The target is a ThiS family protein from unclassified Pelagibacteraceae.

Target sequence: MKVTIKYFSWIRVKIQKSHEIFEFSDDLTFSKLKNELIHHNSFFDEIFKDSSIKFFLNLKEITNEDISLNDGDEIALLPPVTGG

Starting binder sequence: DSVIDRIIDEFVREAEKIIAKYAEKAKGVKSDEDRMKLFLQGLSDIDDVFMEKLGEIKEYERRKGIHEPEKLREFMALFGESDAAIWRVLFNQ

Modelled complex:
């Protein structure tokens, strides 16, 4: 299963990447993905602790941490923008 | 330094073009999902130009042995304002 993580605004500047593609062998929920990402890069721990950052699965805000992911899913990490 | 000012001015000009592009694209958009898609695209376009110009400034500072934190602070503010402008043209804020 391939999942694309998309970075925006100050997150993109900090990570120096527009996106990353991660591959996993089996079924994955958003909560399990978060743990895998923290293991890959500890900066994700800071992202996931920041309550102002919103997460979108295929353009829809994630409201259920146990939502199942599918191959080709795209998750956007969106910090707040002014005016918004 | 006039070189850093010129690079910042280049960012502003490119950001204005991007904002105008998404203001035009916003005219035909009816769904919240499509509006969010355009918003993320607009942020990505701004981010790419910002990172390119930031790299140019940092390389120039390195080559000349100079440090201009006040200009970099202004540049970061212009970056934030540009992102907010993308939001406003898409969501009428």
């Amino acid at each position: 299963m391939k999942v694309t993580i998309k970075y925006f605004s100050w997150i993109r500047v900090k990570i120096q990447k527009s996106h990353e593609i991660f591959e996993f062998s089996d079924d994955l929920t958003f909560s399990k993905l978060k743990n895998e990402l923290i293991h890959h890069n500890s900066f994700f721990d800071e992202i996931f602790k920041d309550s102002s950052i919103k997460f979108f699965l295929n353009l829809k805000e994630i409201t259920n941490e146990d939502i199942s992911l599918n191959d080709g899913d795209e998750i956007a990490l969106l910090p707040p923008v002014t005016g918004g | 330094d006039s070189v850093i000012d010129r690079i910042i001015d280049e960012f502003v000009r490119e950001a204005e073009k991007i904002i105008a592009k998404y203001a035009e694209k916003a005219k035909g958009v009816k769904s919240d999902e499509d509006r969010m898609k355009l918003f993320l695209q607009g942020l990505s376009d701004i981010d790419d130009v910002f990172m390119e110009k930031l790299g140019e400034i940092k390389e120039y500072e390195r080559r000349k042995g100079i440090h201009e934190p006040e200009k970099l602070r202004e540049f970061m503010a212009l970056f934030g304002e540009s992102d907010a402008a993308i939001w406003r043209v898409l969501f009428n804020q």

All structures and outcomes here are computed predictions, and none has been confirmed by experiment.

What happens when the binder has alanine in place of Lys37, valine in place of Phe50 and tyrosine in place of Trp87? The modelled interaction gets stronger, and this design becomes the current lead. On the binder's second helix, Ala37 still rests against target Leu59, while Val50 only grazes target Val13. On the third helix, Tyr87 keeps the contact with target Val81 and adds Thr82. Binder Met36 also reaches target Leu59. The added packing may help, but no single change can take the credit.

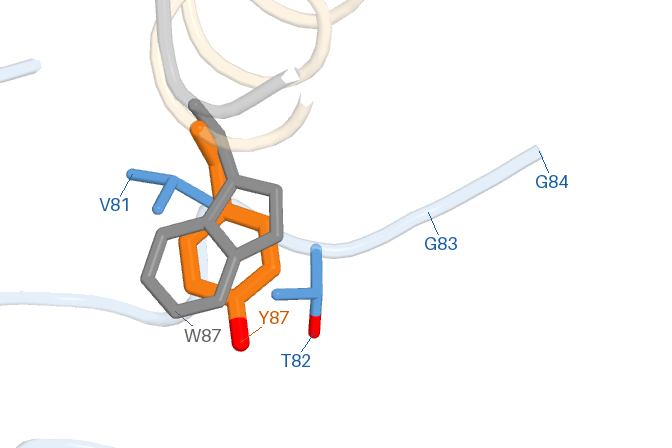
Tyrosine (orange) in place of Trp87 (gray), with target Val81, Thr82, Gly83 and Gly84 in blue. In every panel, a dashed line is a polar contact in that particular model; some don't hold up in repeat predictions, and the text doesn't count them.

How does the current lead fare with histidine in place of Leu40, glutamate in place of Leu43 and leucine in place of Val50? It becomes a far poorer predicted binder, so the changes are dropped. Leu40 normally lies against target Phe8 and Leu78, and Leu43 against target Val81. The variant has no reliable placement on the target. Polar or charged groups probably suit this greasy patch badly, though the three effects cannot be separated.

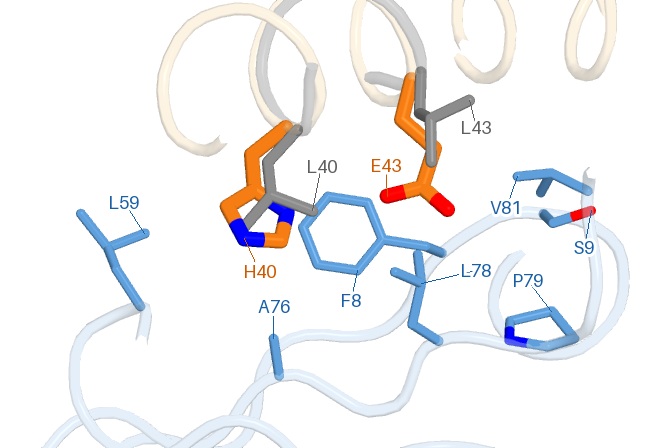
Glutamate in place of Leu43 and histidine in place of Leu40, overlaid on the earlier design's pose near target Phe8, Leu78 and Val81.

What about asparagine in place of Phe39, on the second helix? This is predicted to destabilize the complex, and phenylalanine stays. Its ring covers target Leu78 and Val81, whereas asparagine only brushes Leu78. Binder Leu43 also loses touch with target Val81. A short polar amide seems a poor substitute for a broad nonpolar surface.

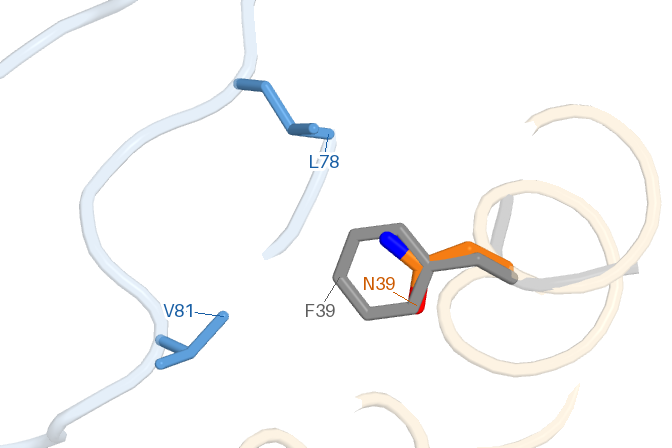
Asparagine in place of Phe39, beside target Leu78 and Val81.

Does methionine in place of Leu43 make a difference? Predicted binding is about the same, so leucine remains. Leucine touches target Val81 in the current lead, and methionine reaches both Val81 and Phe8. A flexible hydrophobic chain of similar size appears acceptable, but its extra contact brings no clear gain.

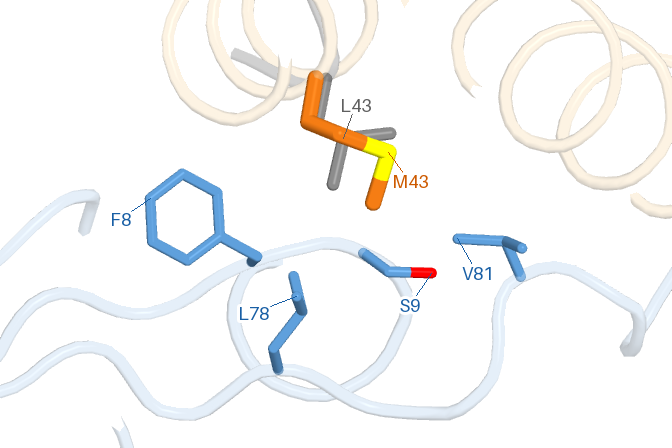
Methionine in place of Leu43, with target Phe8, Ser9, Leu78 and Val81.

What follows from reversing a charge on the second helix, with lysine in place of Glu33? The modelled interaction is essentially unchanged, and the current lead stands. Both side chains lean on target Leu59, suggesting that their hydrocarbon stems matter more than the charge at the tip.

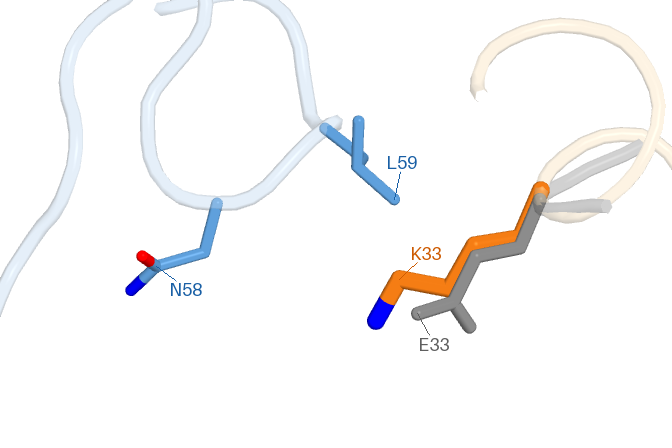
Lysine in place of Glu33, near target Asn58 and Leu59.

How does the third helix take isoleucine in place of Asp83? The design is predicted to bind more weakly and is set aside. Aspartate hydrogen-bonds to target Ser9 and touches Val81. Isoleucine touches both but cannot make that bond, and binder Leu43 loses its contact with target Val81. The cost could come from the missing bond or from a branched, nonpolar group crowding the target's serine.

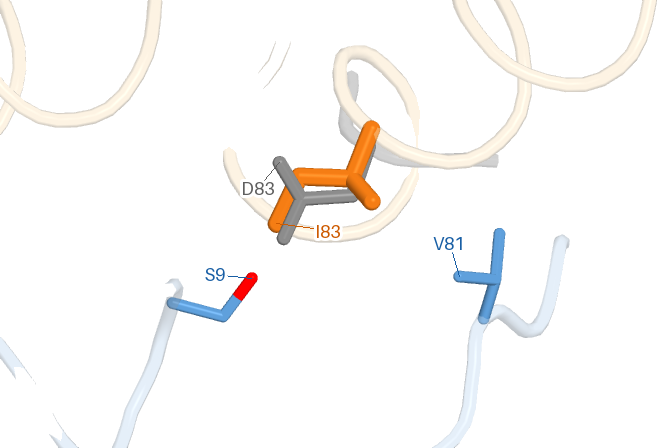
Isoleucine in place of Asp83, next to target Ser9 and Val81.

What if asparagine in place of Glu33, serine in place of Asp47 and histidine in place of Asp83 come together? The calculation strongly disfavors the combination, which is discarded. In the current lead, Asp47 hydrogen-bonds to the backbone of target Ser9 and forms a salt bridge with target Arg12, while Asp83 also bonds to Ser9. Replacing both aspartates may dismantle this polar cluster, but the variant's position is too uncertain to tell.

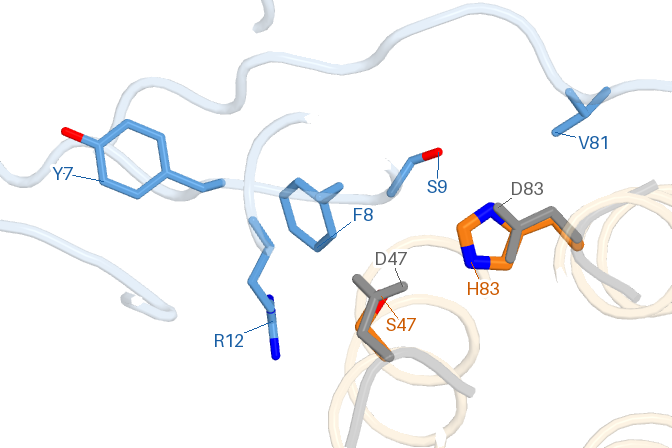
Serine in place of Asp47 and histidine in place of Asp83, around target Ser9, Arg12 and Val81.

Does glutamine in place of Arg88 shift the prediction? The design is about as good a predicted binder as the current lead, which is retained. Neither side chain makes a lasting contact with the target from this third-helix position, which probably explains why the charge is dispensable.

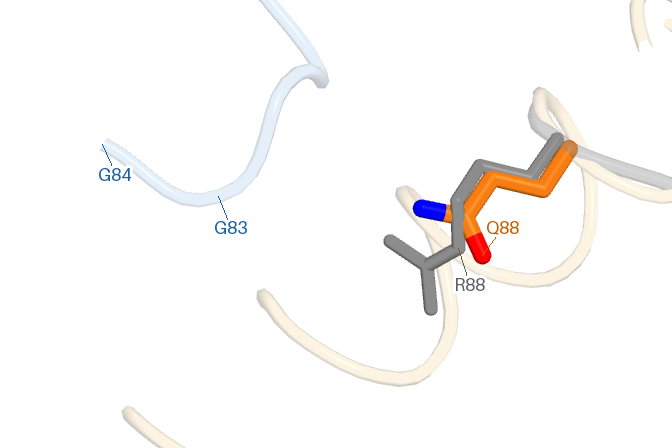
Glutamine in place of Arg88, with target Gly83 and Gly84.

And histidine in place of Arg88? Again the calculation shows no real preference, and arginine stays. The ring finds no consistent partner on the target either, so this position appears to lie outside the working interface.

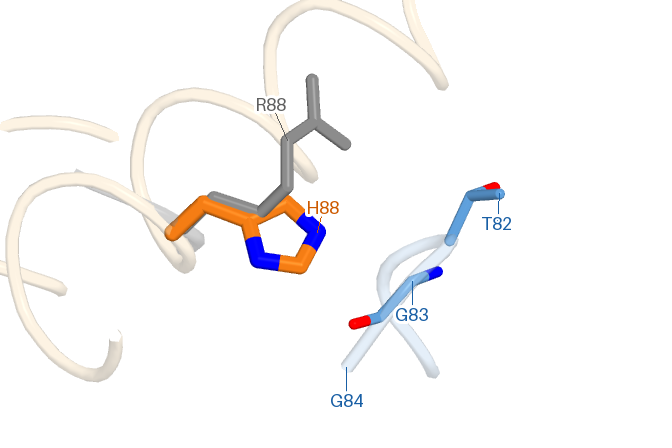
Histidine in place of Arg88, with target Thr82, Gly83 and Gly84.

What comes of tyrosine in place of Ser44, glutamine in place of Asp47 and isoleucine in place of Ala84? The modelled interaction gets much weaker, and none is kept. Tyr44 trades a hydrogen bond to target Arg12 for contacts with target Lys6 and Phe8 and a bond to the Ser18 backbone. Gln47 still bonds to the backbone of target Ser9 but, being neutral, forms no salt bridge with Arg12. Ile84 touches target Thr82, losing the backbone hydrogen bond that alanine makes with Val81. Binder Glu33 and Met36 both let go of target Leu59. The new contacts apparently cannot repay these losses, though the blame cannot be assigned to one change.

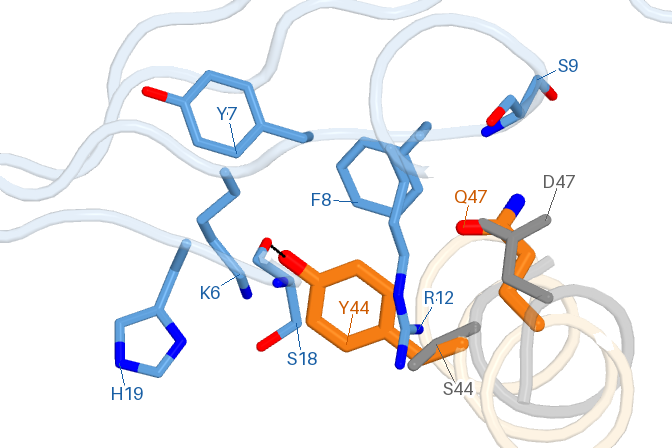
Glutamine in place of Asp47 and tyrosine in place of Ser44, among target Lys6, Phe8, Ser9, Arg12 and Ser18.

How does a design with valine in place of Ala37, lysine in place of Leu40 and leucine in place of Phe79 compare? It is predicted to bind far more weakly, leaving the current lead as it is. No dependable bound arrangement emerges. Lysine would bring a charge to target Phe8 and Leu78, and leucine would offer less surface where Phe79 meets target Ser9 and Val13. Both designs that replace Leu40 fare badly, which hints at its importance without isolating it.

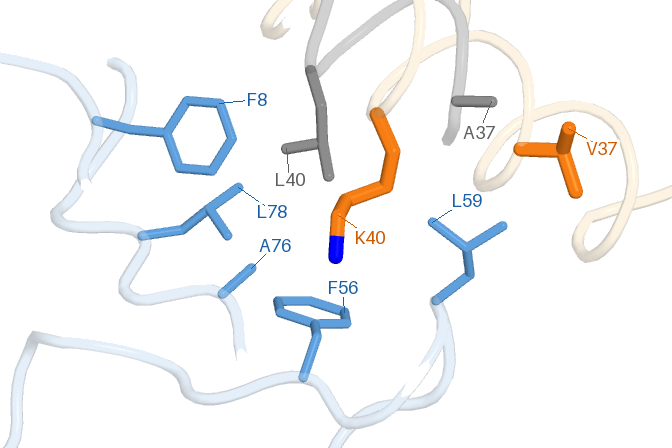
Lysine in place of Leu40 and valine in place of Ala37, near target Phe8, Phe56, Leu59 and Leu78.

What does serine in place of Asp83 do? It is predicted to stabilize the complex, and this design becomes the current lead. Serine keeps the contact with target Val81 but lacks the hydrogen bond to target Ser9, so losing that bond is unlikely to be the whole explanation for isoleucine's result. The site may prefer a small polar residue, which avoids both crowding and the cost of partly burying a charge.

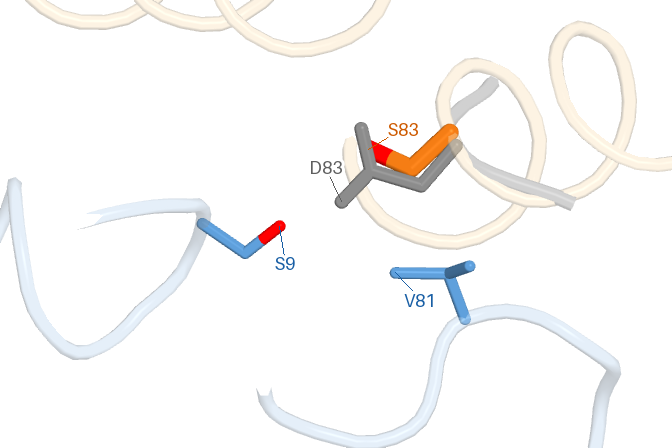
Serine in place of Asp83, next to target Ser9 and Val81.

Back on the second helix, what is the effect of arginine in place of Ala37? The design is predicted to bind more tightly and takes over as the current lead. Both residues touch target Leu59, and binder Met51 loses its contact with target Arg12. Arginine's long stem may cover the leucine more fully, but the contacts alone do not explain the gain.

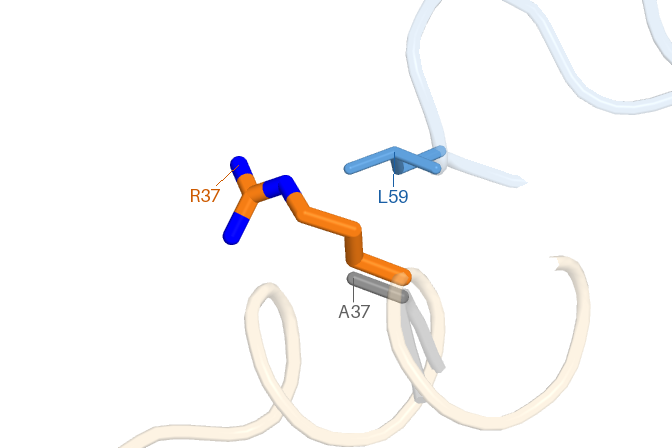
Arginine in place of Ala37, beside target Leu59.

How does the complex respond to glycine in place of Asp47? The change is predicted to destabilize it greatly, so aspartate stays. Aspartate bonds to the backbone of target Ser9 and lies along Arg12, whereas glycine loses the bond and hardly reaches the arginine. Binder Met51 regains target Arg12, but binder Phe39 loses target Leu78. This lone change points to Asp47 as an anchor, although glycine may also loosen the helix.

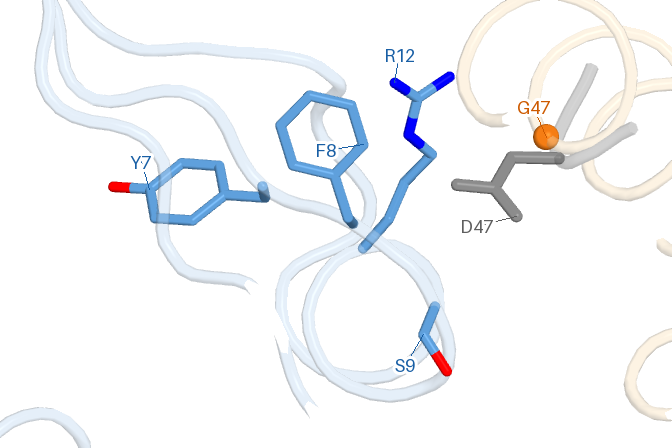
Glycine in place of Asp47, with target Tyr7, Phe8, Ser9 and Arg12.

What of tryptophan in place of Asp48, isoleucine in place of Met51 and methionine in place of Tyr87? The result is a poorer predicted binder and is not carried forward. Trp48 lies against target Arg12 and Ser18 but gives up the salt bridge to Arg12. Ile51 keeps target Val13 while exchanging Gln16 for Arg12, and Met87 keeps target Val81 but loses Thr82. Binder Phe39 and Leu43 also part from target Leu78 and Phe8, respectively. The lost charge pair and the thinner hydrophobic packing could each contribute.

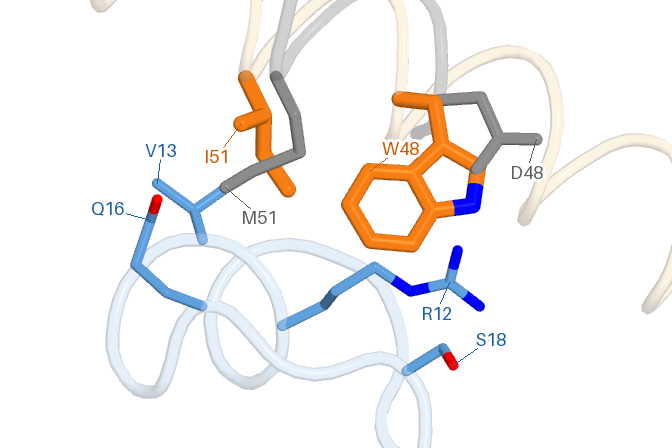
Isoleucine in place of Met51 and tryptophan in place of Asp48, near target Arg12, Val13, Gln16 and Ser18.

How does phenylalanine in place of Leu43 turn out? It is heavily disfavored by the calculation, and leucine is kept. Leucine now touches target Phe8 and Val81. The ring reaches both and adds Leu78, but binder Phe39 loses target Val81. Since methionine is tolerated here, the likely trouble is a bulky, rigid ring that disturbs its neighbors.

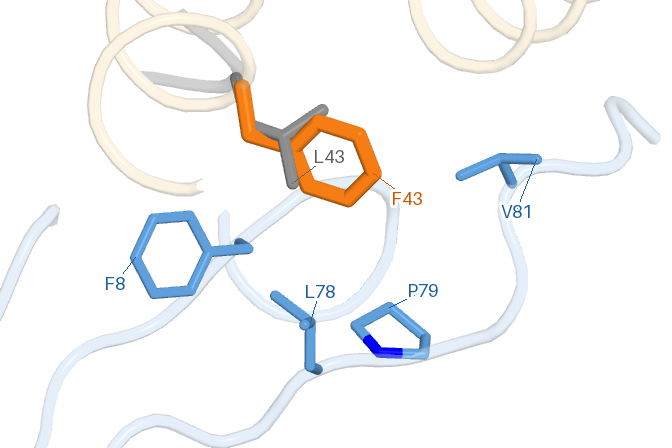
Phenylalanine in place of Leu43, among target Phe8, Leu78, Pro79 and Val81.

The best design overall has arginine in place of Lys37, valine in place of Phe50, serine in place of Asp83 and tyrosine in place of Trp87. It is a far better predicted binder than the start, and its interface is modelled with confidence.

Final binder sequence: DSVIDRIIDEFVREAEKIIAKYAEKAKGVKSDEDRMRLFLQGLSDIDDVVMEKLGEIKEYERRKGIHEPEKLREFMALFGESSAAIYRVLFNQ

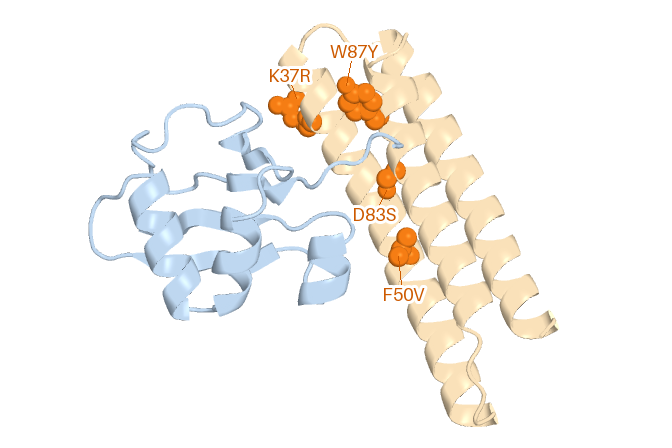
The whole final complex, with the target in pale blue, the binder in pale orange and the side chains that differ from the start as orange spheres.

Against this target, the predictions favor a hydrophobic center in which binder Phe39, Leu40 and Leu43 cover target Phe8, Leu78 and Val81. Position 39 does best with its aromatic ring, and position 43 with leucine or methionine. The case for leucine at 40 rests on its contacts and on combined changes. Beside this center, the predictions favor aspartate at binder position 47, bonded to the backbone of target Ser9, with binder Ser44 and Asp48 engaging target Arg12, though neither of those two is tested alone.

Around the edges, the favored binder has arginine at 37 against target Leu59 and a small serine at 83 against target Val81. It also carries Tyr87 over target Val81 and Thr82, and Met51 and Phe79 against target Val13, whose individual contributions are unresolved. Binder positions 33 and 88 tolerate the single changes tried. The predictions argue against polar or charged groups in the hydrophobic center, phenylalanine at 43, isoleucine at 83 and the removal of Asp47. They also show that extra contacts need not help when existing ones are lost in the exchange.